A tryptophan on one strand of the target, with a proline two places along, marks the site covered by this 63-residue minibinder. The target is a Thalassoglobus protein containing a HicB-like antitoxin domain of a toxin-antitoxin system. All structures and changes in binding described here are computed, and none has been confirmed by measurement.

Target sequence: MQDLPIHSDDQSVPVYDCHVLIGKLDDGTLTGIVSNLPEITATASSERDLLRKISTDFKTRIVKYAEANEEIPWQEKQKPGPGQQQRWIPVHL

Starting binder: SEEFYPFYGLLPKELLELAKKAKGEEKEKLIKYLRFIANAKQKNPDFIYYKKTAKKGLKILGA

Structure prediction before any mutation:
């Protein structure tokens, strides 16, 4: 039987919390870091592109840890600092 | 999951405004996204607020 405690018919779907902090460089370039998995960072010229890059990298990295049978090195989420915005992306495999 | 890209990072207010005006294919995708959030297995207090928003959005959409 499945290792997960949920059933596809009547239980919650496992979802990973991708918490993104967004900053802006002097030239207007956006920077992003996943505060609960800070190895994931990106830059882009628009927020939509930034979030696309980050969500793709986040999913890929989660799969990589799973395939390697490694624990995901979660960090405690950080609050946005001065000039930062925060976004949440619900990611499933 | 790529079908959800247009909705990633939208704030609760933005999601509800979109729910009020979404039509056709966008409406169908938004319903899927909001159901995904509403059923998500996540206890984070910040995410609970998104789950409440998702349920409200689904009611607006008639789903």
């Amino acid at each position: 039987m499945q290792d997960l405690p949920i059933h596809s018919d009547d239980q919650s779907v496992p979802v990973y919390d991708c918490h993104v902090l967004i900053g802006k460089l002097d030239d207007g370039t956006l920077t992003g870091i996943v505060s609960n998995l800070p190895e994931i960072t990106a830059t882009a010229s628009s927020e939509r592109d930034l979030l696309r890059k980050i969500s793709t990298d986040f999913k890929t990295r989660i799969v990589k840890y799973a395939e390697a049978n490694e624990e995901i090195p979660w960090q405690e989420k950080q609050k946005p600092g001065p000039g930062q915005q925060q976004r949440w992306i619900p990611v499933h495999l | 999951s790529e079908e959800f890209y247009p909705f990633y990072g939208l704030l609760p207010k933005e999601l509800l405004e979109l729910a009020k005006k979404a039509k056709g294919e966008e409406k169908e995708k938004l319903i899927k996204y909001l159901r995904f959030i509403a059923n998500a297995k996540q206890k984070n207090p910040d995410f609970i607020y998104y789950k409440k928003t998702a349920k409200k959005g689904l009611k607006i959409l008639g789903a």

That tryptophan, target W88, initially meets binder D46 and Y50, while target P90 meets binder Y33, F36 and F47. Each variant is made from the best design so far, called the template, and compared with it.

## Variant 1: Q42→A

Binder Q42 sits in a loop and only grazes target V15, Y16 and D17. The predicted effect of Q42→A is neutral for binding, and the template stays. The variant cannot be placed reliably, but the glutamine side chain seems to contribute little.

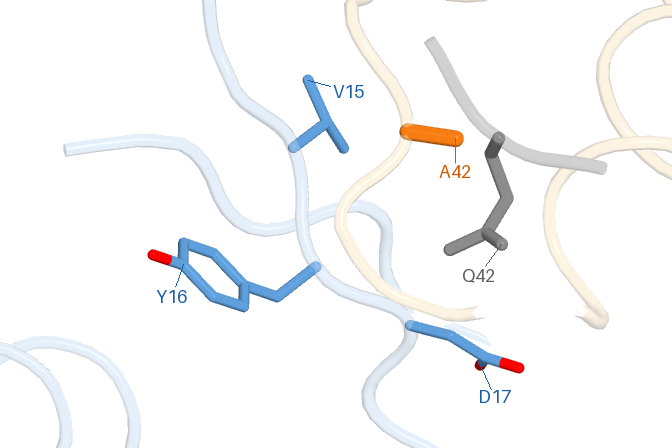
Q42→A beside target V15, Y16 and D17, with the old side chain gray, the new one orange and target residues blue. Here and below, any dashes link polar atoms that lie close in one sampled model; the text goes by what most predictions agree on, which may be fewer bonds.

## Variant 2: F36→V

F36, in the binder's third helix, rests on target V15, P90 and H92. The F36→V variant keeps its predicted affinity and is not adopted. Valine reaches only H92, but new contacts elsewhere, including binder F4 on target H92 and binder Y8 on target L51, may compensate.

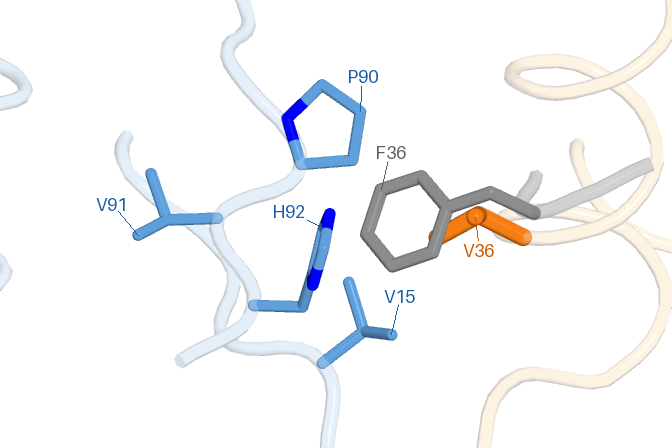
F36→V with target V15, P90 and H92.

## Variant 3: Y5→R

Y5, in the binder's first helix, lies against target R48 and R52 and hydrogen-bonds to R48. Put simply, Y5→R is expected to make this binder stick less tightly, and it is dropped. No dependable pose emerges, though a positive charge beside two arginines is plausibly repelled.

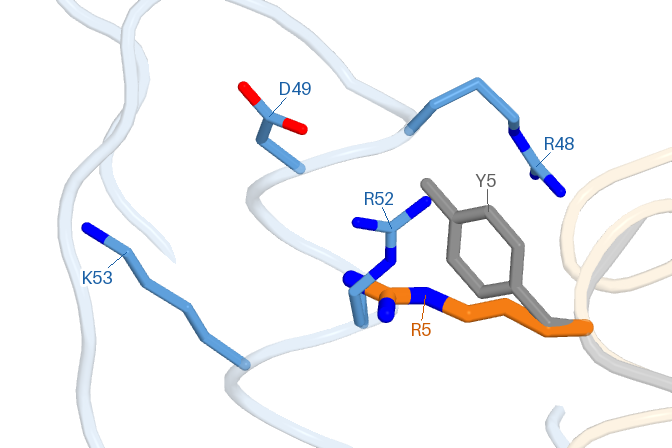
Y5→R, laid onto the template's pose, near target R48, D49, R52 and K53.

## Variant 4: Y33→L

Binder Y33, in the third helix, leans on target P90. Y33→L is computed to be unfavorable for binding, so tyrosine stays. The new contacts are uncertain, but leucine may be a poor substitute for a flat aromatic face against proline.

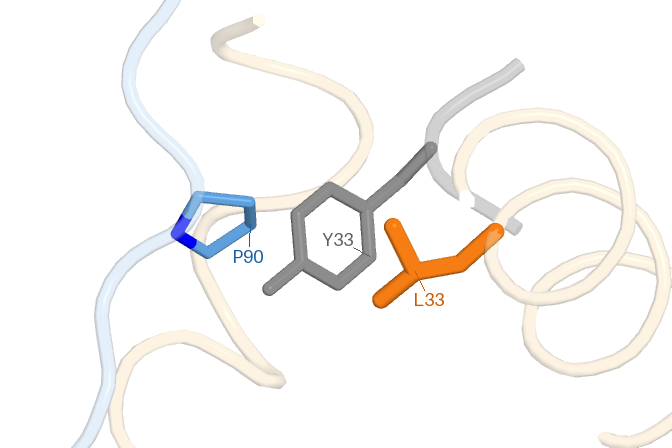
Y33→L next to target P90.

## Variant 5: K41→F

Binder loop residue K41 touches target S12 and shares a backbone hydrogen bond with target V13. The K41→F variant loses predicted affinity and is set aside. Its placement is unresolved; a bulky ring may fit badly where the two backbones meet.

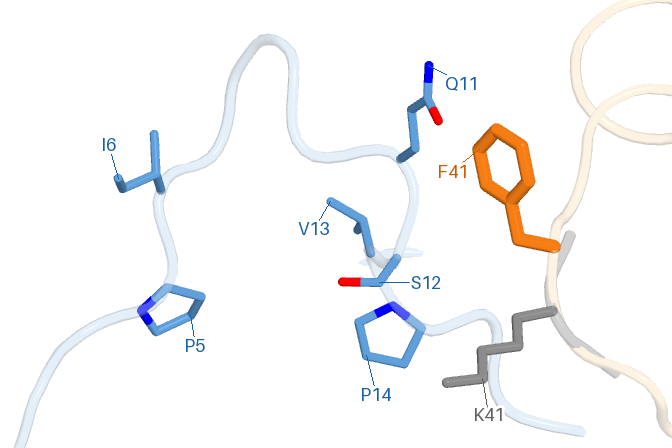
K41→F near target S12, V13 and P14.

## Variant 6: K41→N

The same lysine, alongside target S12 and V13, now becomes asparagine. K41→N makes the modelled binder stick more tightly, and this variant becomes the template. N41 has no persistent target contact, but binder F4 gains one with target H92, and binder I37 with target P90. The benefit may be indirect, since asparagine readily adopts turn conformations.

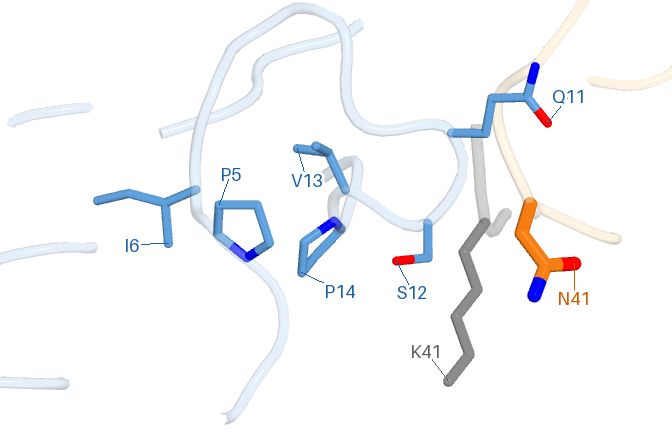
K41→N near target S12, V13 and P14.

## Variant 7: Y8→Q

Binder Y8, in a loop, contacts target S55 and I89, and its backbone hydrogen-bonds to target R48. Y8→Q is predicted to be neutral for binding and is not kept. Glutamine hydrogen-bonds to S55 and still touches I89, while binder L11 and P12 settle on target W88, perhaps offsetting the lost ring.

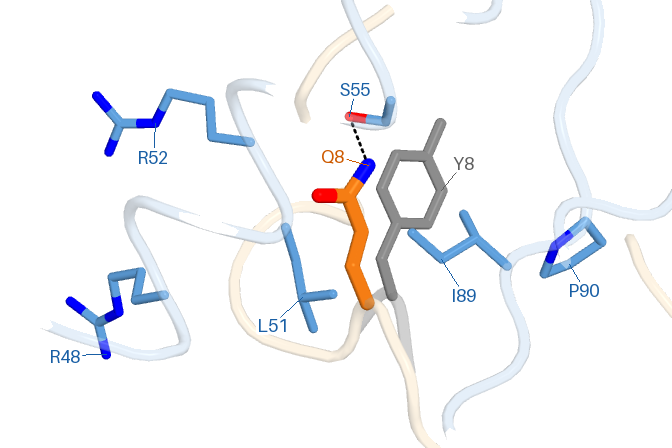
Y8→Q with target R48, S55 and I89.

## Variant 8: S1→N

S1, at the binder's amino terminus, just brushes target K59. The S1→N variant gains predicted affinity and takes over as the template. N1 lies on target H92, which binder F4 leaves. Binder N41 gains a hydrogen bond to the target S12 backbone and binder F47 meets target P90, gains that apparently outweigh a lost hydrogen bond between binder N44 and target D17.

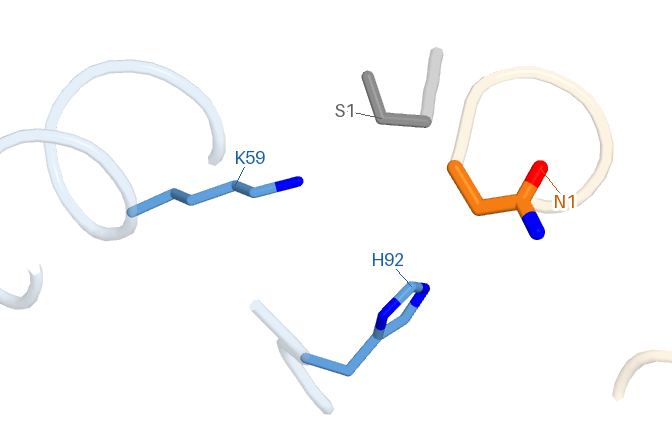
S1→N with target K59 and H92.

## Variant 9: I37→Q

I37, in the binder's third helix, sits against target W88 and P90. The computed effect of I37→Q is strongly unfavorable for binding, so isoleucine stays. There is no trustworthy pose, but a polar amide probably suits these two rings less well than a hydrocarbon does.

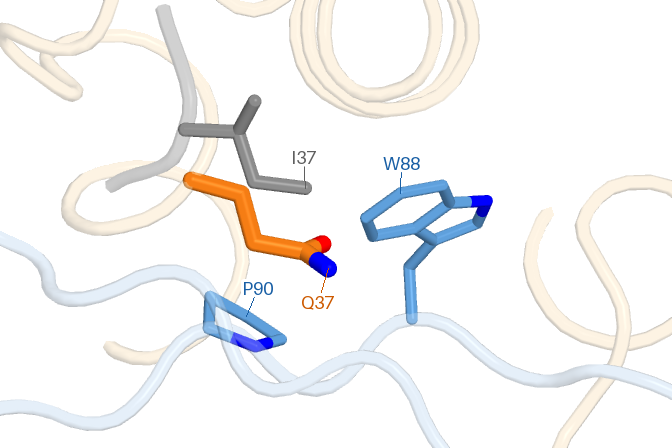
I37→Q beside target W88 and P90.

## Variant 10: F36→W

Binder F36, spanning target V15, P90 and H92, is enlarged to tryptophan. The F36→W variant loses much of its predicted affinity and is discarded. Its contacts cannot be assigned; since valine is tolerated here, excess bulk is the likely problem.

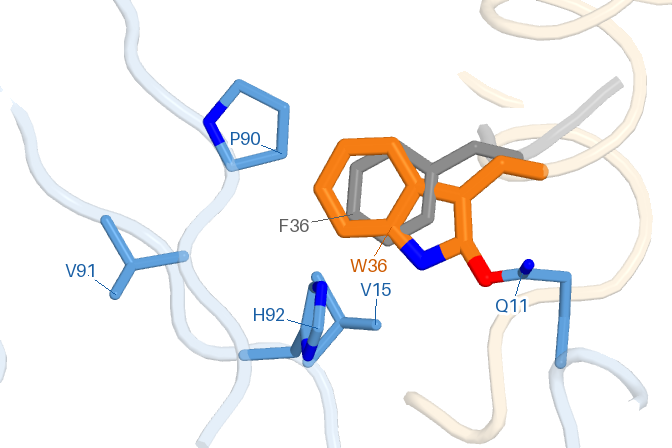
F36→W among target Q11, V15, P90 and H92.

## Variant 11: G9→M

Binder G9, in a loop, forms a backbone-to-backbone hydrogen bond with target W88. G9→M is expected to make the binder stick far less tightly, and glycine is retained. The variant finds no clear placement. A side chain may block the close approach or disfavor a backbone shape that glycine allows.

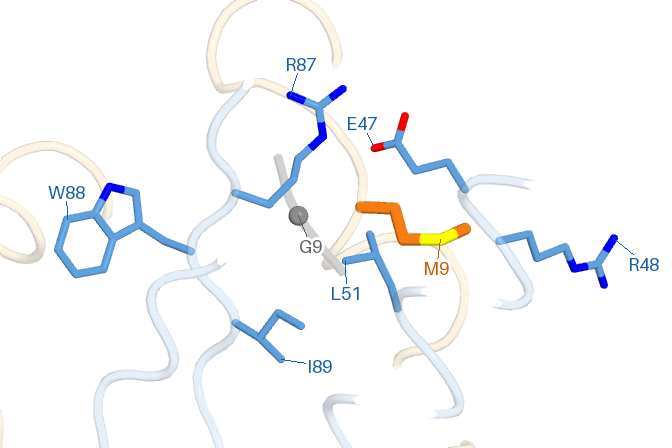
G9→M near target L51, R87, W88 and I89.

## Variant 12: K43→V

Binder loop residue K43 has no lasting contact with the target. K43→V is predicted to be favorable for binding and joins the template. Valine lies against target P14 and Y16 and pairs its backbone with target V15. Binder N44 also reaches target W74, although binder D46 loses its salt bridge to target K77. Valine's preference for an extended backbone probably helps the loop line up with the target strand.

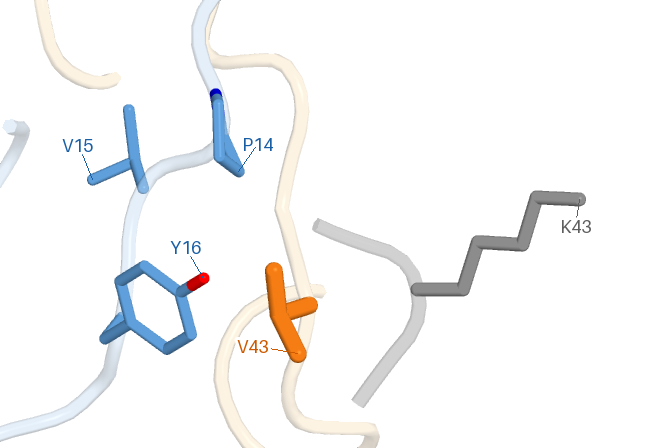
K43→V with target P14, V15 and Y16, the old binder laid onto the new pose.

## Variant 13: K29→A

K29, in the binder's third helix, makes no consistent target contact. The K29→A variant suffers a large loss of predicted affinity and is dropped. Its pose is uncertain, and the contacts do not explain the result.

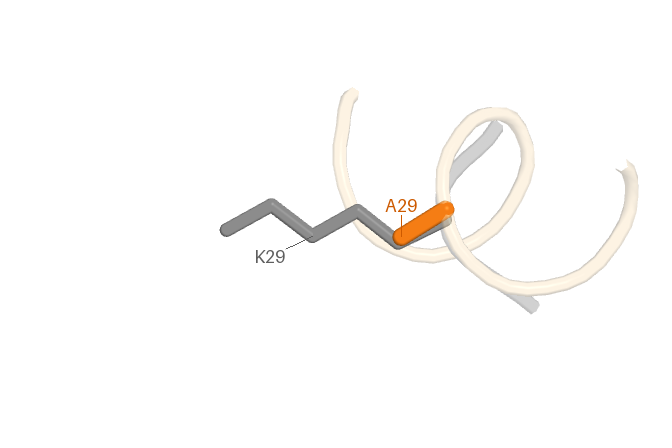
K29→A, laid onto the template's pose, with no target residue close enough to draw.

## Variant 14: Y5→Q

Binder Y5 still rests on target R48 and R52, with a hydrogen bond to the R48 backbone. With Y5→Q, the modelled binder sticks about as before, and the template is unchanged. Glutamine retains only the R52 contact, which suggests that arginine's earlier cost comes more from its charge than from losing the ring.

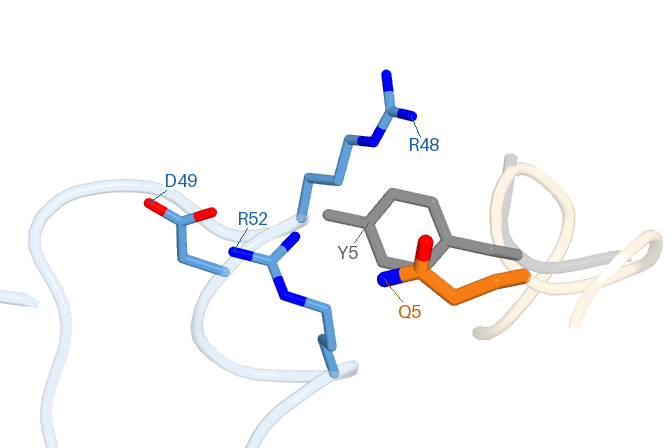
Y5→Q beside target R48, D49 and R52.

## Variant 15: N41→K

In the current template, binder N41 touches target S12 and pairs its backbone with target V15. The reversion N41→K is computed to be unfavorable for binding, so asparagine stays. Lysine keeps the backbone bond but loses S12, and binder N1 leaves target H92. Taken with the phenylalanine result, this suggests that a compact side chain suits the loop.

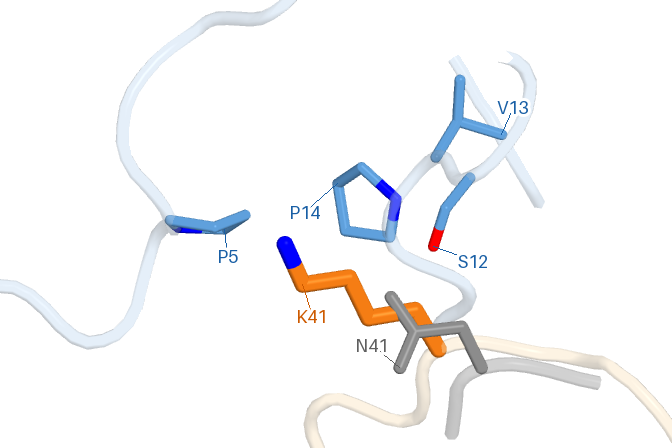
N41→K near target S12, V13 and P14.

## Variant 16: N44→I

Binder loop residue N44 hydrogen-bonds to the backbone of target D17 and touches target D17 and W74. The N44→I variant loses a great deal of predicted affinity and is rejected. Isoleucine makes backbone bonds with target V15 and D17 and contacts target Y16 and W74. However, binder N41 loses its bond to target V15, binder V43 leaves target P14, and binder N1 leaves target H92. The loop appears to shift into a less favorable pairing despite its new bonds.

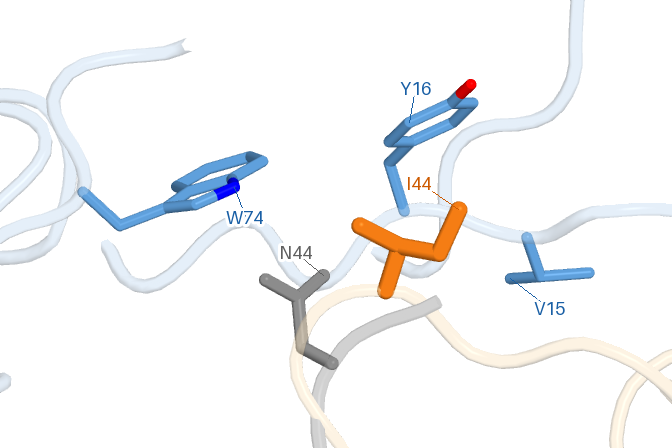
N44→I with target V15, Y16 and W74, the old binder laid onto the new pose.

## Variant 17: F47→Y

F47, in the binder's fourth helix, nestles among target V15, Y16, D17, W88 and P90, and its backbone hydrogen-bonds to D17. Put simply, F47→Y is predicted to make this binder stick far less tightly, and it is not kept. Tyrosine loses the Y16 contact and that hydrogen bond, while binder Y50 parts from target H19. The added hydroxyl may be hard to accommodate in this largely nonpolar space.

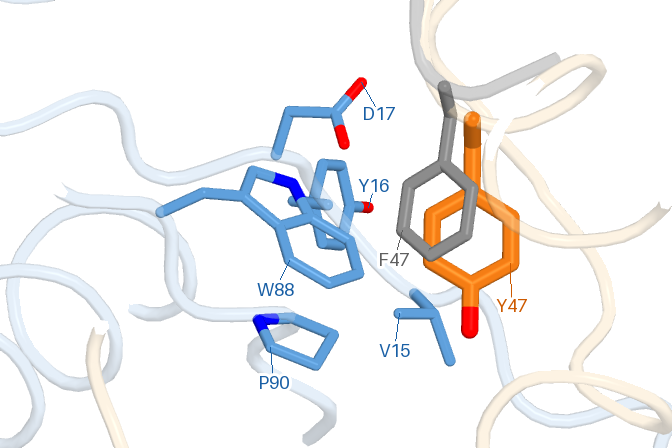
F47→Y among target V15, Y16, D17, W88 and P90.

## The final design

The best design carries S1→N/K41→N/K43→V. It is predicted to bind far better than the starting binder, and its interface is modelled with confidence.

Final binder: NEEFYPFYGLLPKELLELAKKAKGEEKEKLIKYLRFIANANQVNPDFIYYKKTAKKGLKILGA

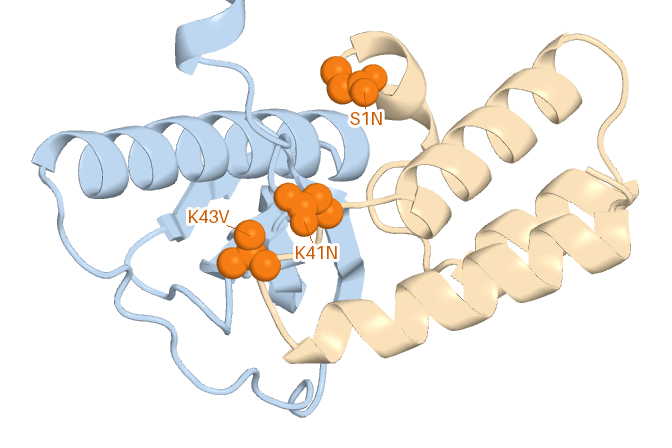
The whole final complex, with the target pale blue, the binder pale orange and side chains that differ from the start as orange spheres.

## What this target wants

The predictions favor closely fitted hydrophobic cover over target V15, W88 and P90. On the binder, that means phenylalanine at 47, isoleucine at 37, tyrosine at 33, and phenylalanine or valine at 36. They also favor backbone pairing with the target's strands, through binder G9 at target W88 and through the binder loop along target V15 to D17. That loop does best with asparagine at 41 and 44 and valine at 43. Asparagine is preferred to serine at binder position 1, while positions 5 and 8 each accept tyrosine or glutamine.

The predictions argue against a positive charge at binder position 5, leucine at 33, and lysine or phenylalanine at 41. The largest predicted penalties come from added bulk at 9 or 36, added polarity at 37 or 47, isoleucine at 44, and alanine in place of K29, even though that lysine has no regular contact with the target.